# An antibody Fv against a strand-rich surface of sialoadhesin

The binder covered a surface built mostly of β-strands, with adjoining loops and a short helix, on an Ig-like C2-type domain of human sialoadhesin. Leucines, prolines and aromatic rings lay there among glutamines and acidic side chains.

Target sequence: EGVRVILAPEAAVPEGAPITVTCADPAAHAPTLYTWYHNGRWLQEGPAASLSFLVATRAHAGAYSCQAQDAQGTRSSRPAALQ

Starting Fv: VH: EVQLVESGGGLVQPGGSLRLSCAASGFTLSDDQMNWVRQAPGKGLEWVGEISNTFLGGTTHYAESVKGRFTISRDDSKNSLYLQMNSLKTEDTAVYYCARTAKSEGGGRKRRTGFDPWGQGTTVTVSS VL: DIVMTQTPLSLSVTPGQPASISCKSSQSLTTGNGYTYLNWVLQKPGQSPQRLIYEVSNRDSGVPDRFSGSGSGTDFTLKISRVEAEDVGVYYCMQSFYLYTFGQGTKLEIK

In silico complex, binder last:
Amino acid sequence: EGVRVILAPEAAVPEGAPITVTCADPAAHAPTLYTWYHNGRWLQEGPAASLSFLVATRAHAGAYSCQAQDAQGTRSSRPAALQ
Amino acid sequence: EVQLVESGGGLVQPGGSLRLSCAASGFTLSDDQMNWVRQAPGKGLEWVGEISNTFLGGTTHYAESVKGRFTISRDDSKNSLYLQMNSLKTEDTAVYYCARTAKSEGGGRKRRTGFDPWGQGTTVTVSS
Amino acid sequence: DIVMTQTPLSLSVTPGQPASISCKSSQSLTTGNGYTYLNWVLQKPGQSPQRLIYEVSNRDSGVPDRFSGSGSGTDFTLKISRVEAEDVGVYYCMQSFYLYTFGQGTKLEIK
């Protein structure tokens, strides 16, 4: 029921393949601010619920988590690993 | 010293195209979110769009007034940001600034703290 | 879009007197983690914009302490305790919670 990080098409992709990492928040109300973390470190925050990597590299591997913020409050995901 | 310098402005007819450049020095452009902001003559500031850092794939977002006509890109080998403007309208006449999204690192969680620095601007005039 | 509304749009002040600029947002700029995404930008005559204050009340480097910001939620104020000639320009509030929106600007002049 909570915020989840979803990896598409799957959690393990070969180098060079596209991958999408989505902060899925069923409770989100627009507008929503998304904050992204990679291996516990802040990456960025902004309006995009998804990060799109057209060409995945080994540097993209690791644990992703997100925080969704809106007028209702702040919700955080558990980490999801990308290989 | 951190600096942004815009170039590429000029006079263009409605329906035309123009490409603006923003050269960064004193920091690595690929690590930061970058923005274009414009100011029509005698008017206030209007955000045009943003591009995320290179790690995040350079995802872009645009103001509704320019969506579908303007494209932001970056060339990390030249430490430069670009704004491709197509299908220009007279209301696109403005000074165009590039600006870096600033981040707080002190004391607490990292978060965005506005734009710093701003470039000096380049003027685009769209008229017949 | 989050609409930012400034008042007044023009302000003429005798040197040494205070000035106050109001900025209202169409929705709260404060997140659940307590950060408020409200910034103030100054554009001096003939110059590019520059960051003045971030997160409501934090002065940027080199900004004199006669400038102070306050507010929360949707209502914000920029105050200058004693206006000096170098303070002339146009002041914008800017939200950075969801994309970016500027107020209309407040032109400060010396009387």

All structures and binding outcomes here were computed, not measured. Binder residues carry H: or L: for the heavy or light chain, target residues have no prefix, and numbering is sequential along each chain.

## 1. H:L56I + H:K110F + L:G32P

H:Leu56 lay against Leu43, Gln44 and Leu51, while the backbones of H:Lys110 and L:Gly32 hydrogen-bonded to Trp42 and Thr74, respectively. The mutant was predicted to bind worse than the start. Both heavy-chain positions kept their partners, and proline exchanged the Thr74 bond for contact with Gly73. No single change could be blamed.

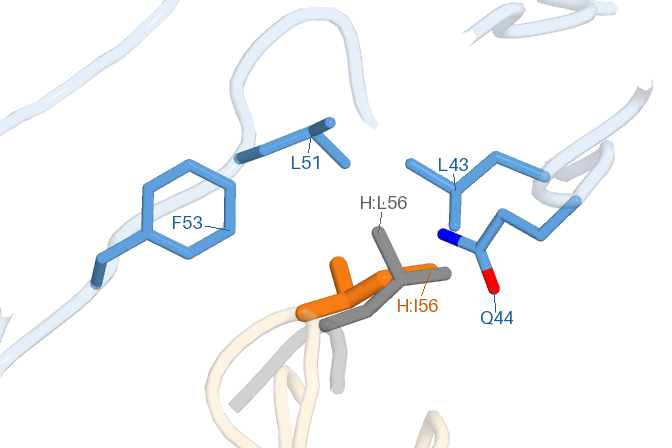
H:L56I, with the old side chain gray, the new one orange, and target residues Leu43, Gln44, Leu51 and Phe53 blue. These views use one predicted model apiece and draw its polar contacts as dashes; the text counts only contacts that most of the models share.

## 2. H:R111N + H:R112N + L:T31H

In CDR-H3, H:Arg111 only grazed Glu45, whereas H:Arg112 held it through a salt bridge and hydrogen bonds. L:Thr31 bonded to Gln69. The modelled interface deteriorated. Histidine found a hydrogen bond to Thr35, but the short, neutral H:Asn112 almost let go of Glu45, probably the costlier event.

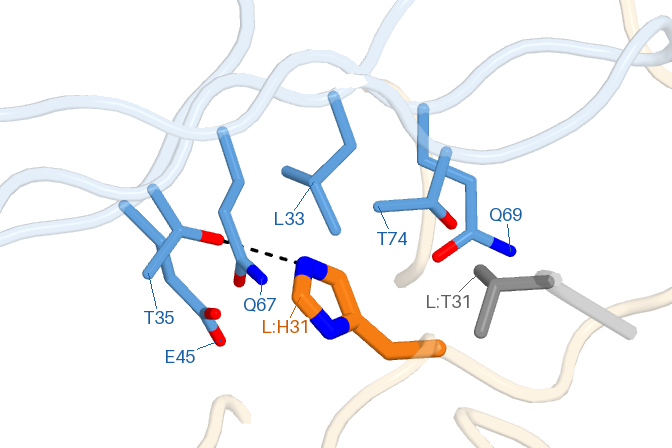
L:T31H among Thr35, Gln67, Gln69 and their neighbours.

## 3. H:G57S

H:Gly57, in CDR-H2, scarcely reached Ser52. With serine the modelled interface improved, and this became the best design so far. The new residue merely brushed Ser52 and Phe53, so contacts did not explain the gain; a less flexible loop might.

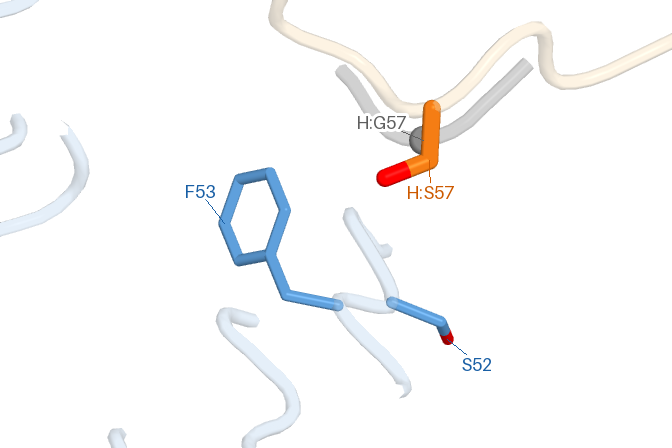
H:G57S beside Ser52 and Phe53.

## 4. H:L56W + H:K103L + H:R111H

H:Leu56 occupied the patch around Leu43 and Leu51, H:Lys103 leaned on Trp42, and H:Arg111 skimmed Glu45. Predicted binding was worse. Tryptophan reached further, to Val21, Phe53 and Tyr64, and hydrogen-bonded to Gln44, while the other two positions kept their partners. Its bulk may have carried a cost, although the changes were not separated.

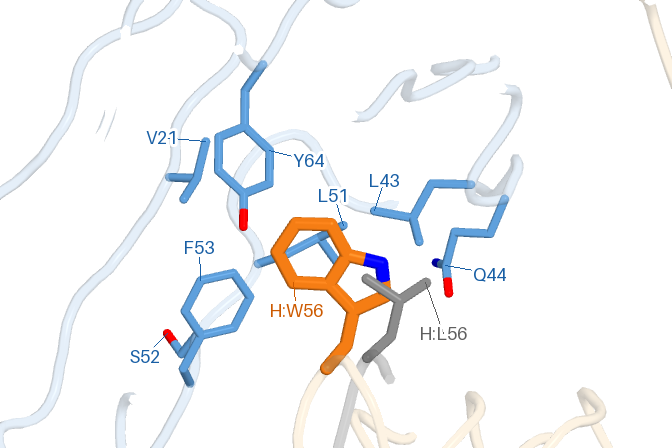
H:L56W with Val21, Leu43, Gln44, Leu51, Phe53 and Tyr64.

## 5. H:K103Y

H:Lys103, in CDR-H3, rested against Trp42. Replacing it left predicted binding about the same, and lysine stayed. Tyrosine covered the same tryptophan, suggesting that a ring and lysine's methylene groups served similarly there.

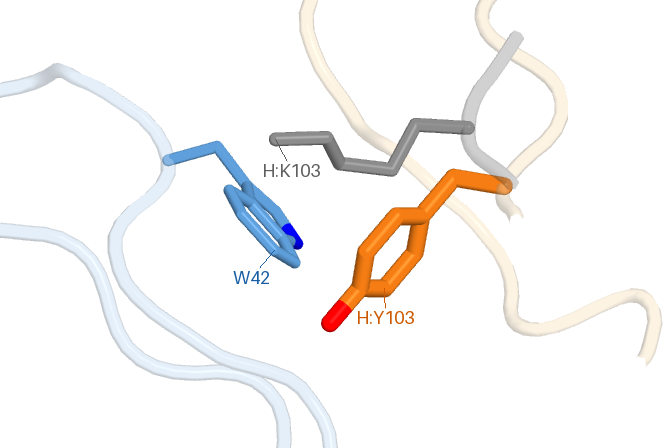
H:K103Y next to Trp42.

## 6. L:L99G

L:Leu99, in CDR-L3, sat against Pro47. The glycine mutant was predicted to bind worse. The position lost steady contact with the target, H:His61 left Pro47, and H:Arg112 lost its salt bridge. A side chain here seemed to support the surrounding interface as well as cover the proline.

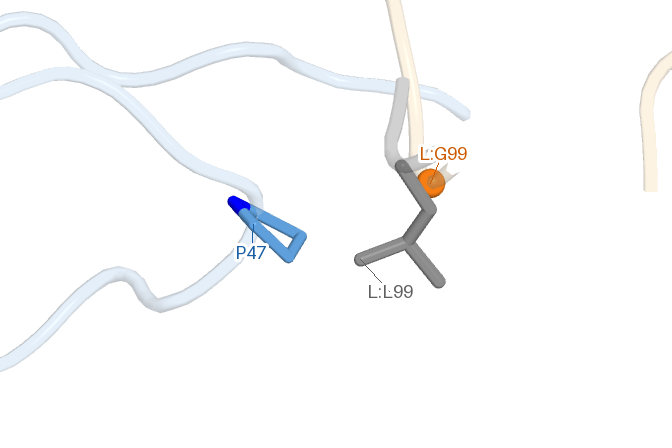
L:L99G next to Pro47.

## 7. H:F55L + H:L56Q

H:Phe55 nestled among His38, Leu43 and His60, its backbone bonded to His60, while H:Leu56 covered Leu43, Gln44 and Leu51. Changing both made the modelled interface deteriorate. H:Leu55 touched only Phe53 and H:Gln56 only Gln44. The smaller, more polar pair apparently could not fill this largely hydrophobic patch.

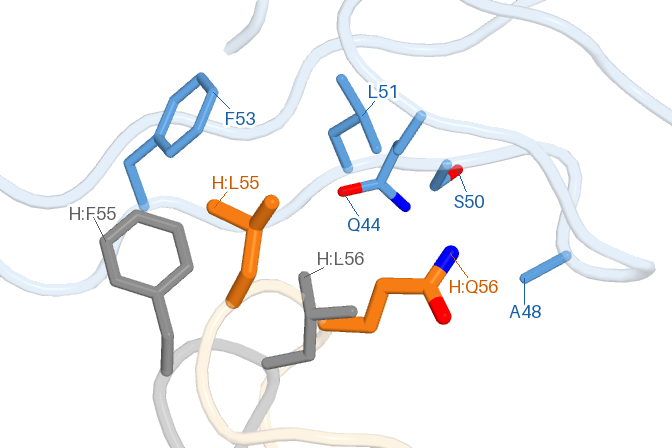
H:F55L + H:L56Q near Gln44, Leu51 and Phe53, with the old binder laid onto the new pose.

## 8. L:Y98S

L:Tyr98 spanned Pro31, Thr32 and Pro47. Binding was predicted to be worse with serine, which retained only Pro31. Lost cover over Pro47, with no change next door to compensate, may have mattered; a new salt bridge from H:Arg109 to Glu45 did not rescue the mutant.

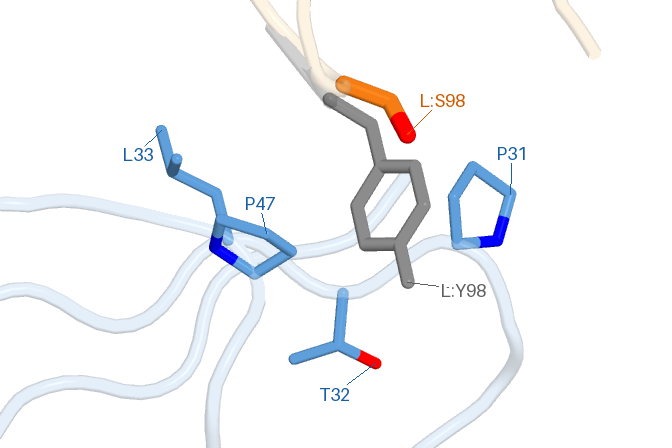
L:Y98S with Pro31, Thr32, Leu33 and Pro47.

## 9. H:S57Y + H:R112K

H:Ser57 lightly touched Ser52 and Phe53, and H:Arg112 paired with Glu45. The modelled interface deteriorated. Tyrosine gained packing and a hydrogen bond at Val55, but lysine, despite keeping the backbone bond to Glu45, formed no salt bridge. Arginine's reach and forked head may have counted beyond its charge.

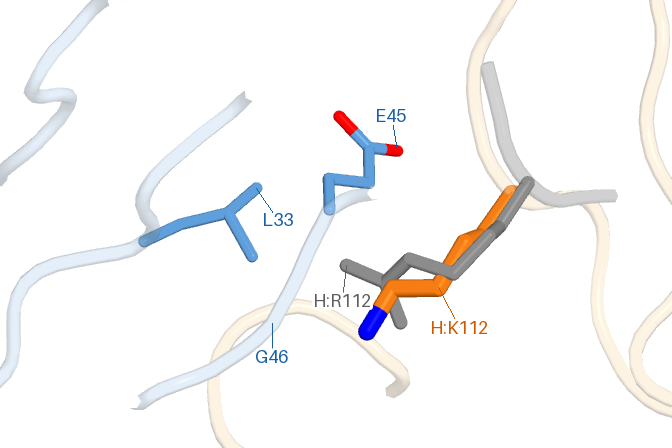
H:R112K with Leu33, Glu45 and Gly46.

## 10. L:Y98G + L:L99Y

L:Tyr98 and L:Leu99 shared Pro47, the tyrosine also meeting Pro31 and Thr32. This mutant was predicted to bind better, and both changes were carried forward with H:G57S. L:Tyr99 now lay on Pro47, which L:Gly98 hardly touched, and CDR-L1 gained hydrogen bonds to Asp70 and Thr74. Aromatic rings suit proline, and glycine perhaps gave the new ring room, but the credit belonged to the pair.

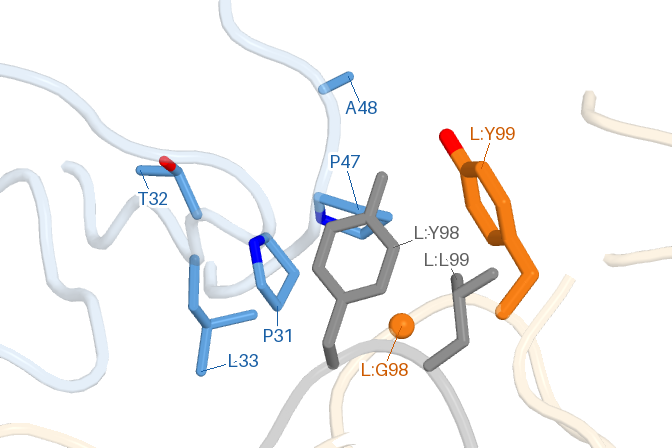
L:Y98G + L:L99Y with Pro31, Thr32, Leu33, Pro47 and Ala48.

## 11. L:G32A + L:G98V

L:Gly32 shared a backbone hydrogen bond with Asp70, and L:Gly98 sat at the fringe of Pro47. The result was a poorer modelled interface. Alanine kept the bond and added Gly73, and valine met Pro31 and Pro47, while H:Arg112 packed less against Glu45. The contacts gave no clear explanation, though the loops may have favored glycine's freedom in this setting.

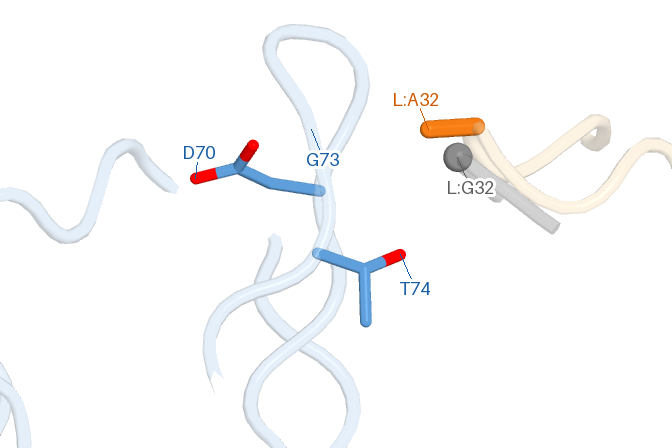
L:G32A beside Asp70, Gly73 and Thr74.

## 12. H:L56N + H:S57A + L:Y99W

H:Leu56 contacted Leu43, Gln44, Leu51 and Phe53; H:Ser57 grazed Phe53, Leu54 and His60; L:Tyr99 covered Pro47. Predicted binding worsened. Alanine met Phe53 and tryptophan added Ala48, but asparagine, while bonding to Gln44, abandoned both leucines. That lost hydrophobic contact was a plausible cause, as was the broken salt bridge at H:Arg112.

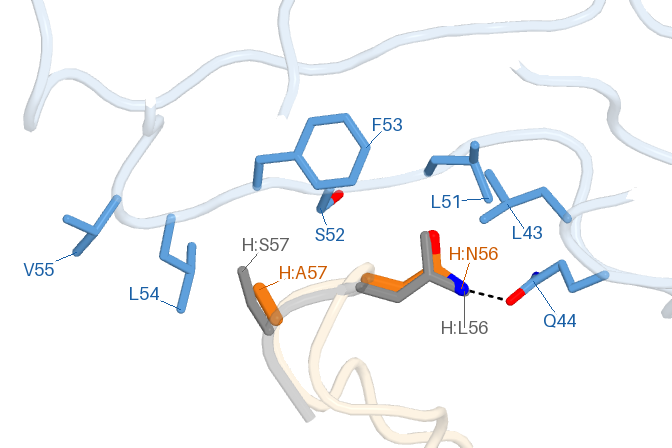
H:L56N + H:S57A with Leu43, Gln44 and the stretch from Leu51 to Val55.

## 13. H:T59R + H:R111L + L:Y99D

H:Thr59 bonded to the backbone of Ser52, H:Arg111 brushed Glu45, and L:Tyr99 rested on Pro47. The mutant was predicted to bind far worse. H:Arg59 still engaged Ser52 and H:Leu111 remained peripheral, but aspartate nearly lost Pro47, and the H:Arg112 salt bridge disappeared. A short, charged group was probably a poor partner for proline, though the other changes may have contributed.

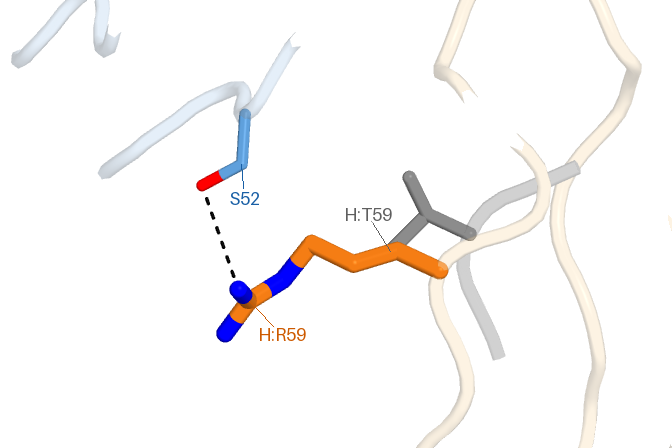
H:T59R next to Ser52.

## 14. H:S52L + H:K103Y + H:K110R

H:Ser52 hardly reached Gln44, and both lysines lay against Trp42. The modelled interface improved, making this the best design so far. H:Leu52 stayed marginal, and H:Tyr103 and H:Arg110 kept the hold on Trp42. Elsewhere, H:Ser57 gained hydrogen bonds to the target backbone at Ser52 and Leu54, and H:Phe55 reached Ala59. Better seating of CDR-H2 may have been the reason; H:K103Y alone had earlier been neutral.

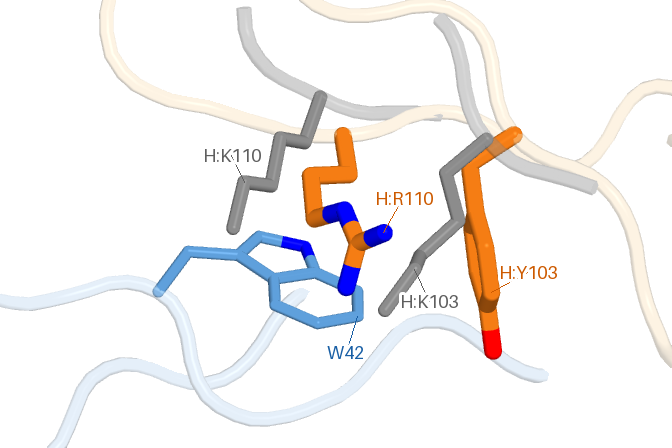
H:K103Y + H:K110R around Trp42.

## 15. H:R110Y

H:Arg110 lay along Trp42 and bonded to it through the main chain. Predicted binding was essentially unchanged, so arginine stayed. Tyrosine preserved both interactions, as one might expect where the hydrogen bond needs no particular side chain.

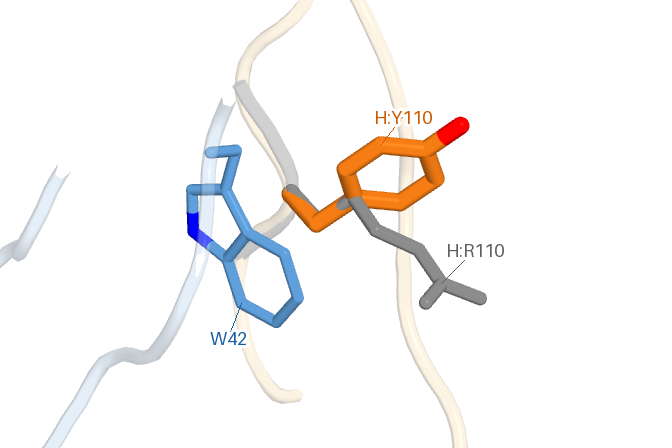
H:R110Y beside Trp42.

## 16. H:R110Y + L:G32P

H:Arg110 held Trp42, while L:Gly32 by now only skimmed Asp70 and Gly73. The modelled interface neither improved nor deteriorated appreciably, and neither change was kept. Tyrosine again held Trp42, and proline met Gly73. Proline was perhaps tolerated because the glycine had no hydrogen bond to lose in this background.

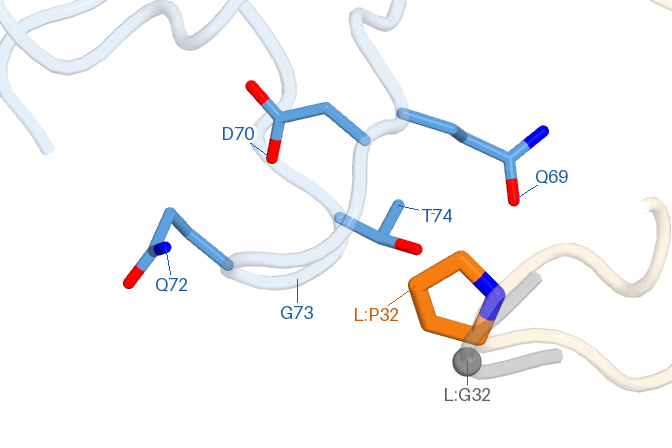
L:G32P with Gln69, Asp70, Gln72, Gly73 and Thr74.

## 17. H:F55Y + L:T30A + L:Y37N

H:Phe55 was surrounded by His38, Leu43, Phe53, Ala59 and His60. L:Thr30 grazed Ala71, and L:Tyr37 touched Leu33 and hydrogen-bonded to Glu45. The mutant was predicted to bind worse. H:Tyr55 lost His38, Ala59 and the His60 bond, alanine made no steady contact, and asparagine fell short of Glu45. Either aromatic replacement could have accounted for the decline.

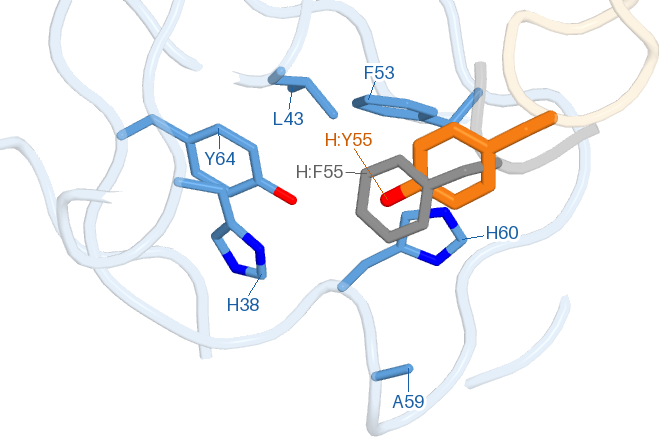
H:F55Y among His38, Leu43, Phe53, Ala59, His60 and Tyr64.

## The final design and the target's preferences

Mutant 14 was the best overall and was predicted to bind far better than the start, with a confidently modelled interface. It carried H:S52L + H:G57S + H:K103Y + H:K110R + L:Y98G + L:L99Y.

Final Fv: VH: EVQLVESGGGLVQPGGSLRLSCAASGFTLSDDQMNWVRQAPGKGLEWVGEILNTFLSGTTHYAESVKGRFTISRDDSKNSLYLQMNSLKTEDTAVYYCARTAYSEGGGRRRRTGFDPWGQGTTVTVSS VL: DIVMTQTPLSLSVTPGQPASISCKSSQSLTTGNGYTYLNWVLQKPGQSPQRLIYEVSNRDSGVPDRFSGSGSGTDFTLKISRVEAEDVGVYYCMQSFGYYTFGQGTKLEIK

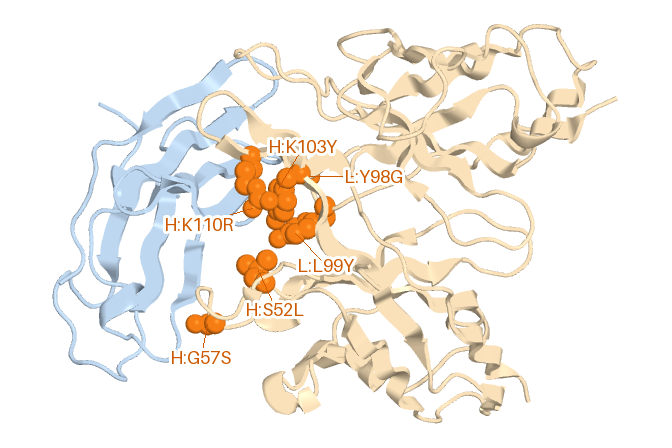
The final complex, with the target pale blue, the binder pale orange and side chains that differ from the start as orange spheres.

The predictions favored hydrophobic H:Phe55 and H:Leu56 over the Leu43 and Phe53 patch, with a small, polar H:Ser57 beside the target backbone. At Glu45 they favored H:Arg112, supported by L:Tyr37; every mutant that lost that salt bridge fared worse. Pro47 was best served by L:Tyr99 paired with L:Gly98. Trp42 was more permissive, accepting long basic or aromatic side chains at H:103 and H:110.

The models argued against shortening H:Arg112, putting glycine or aspartate at L:99, and making H:56 polar or very bulky, although most of that evidence came from combined changes. Extra contacts alone were an unreliable guide: the favored designs held the hydrophobic patch, Glu45 and Pro47 all at once.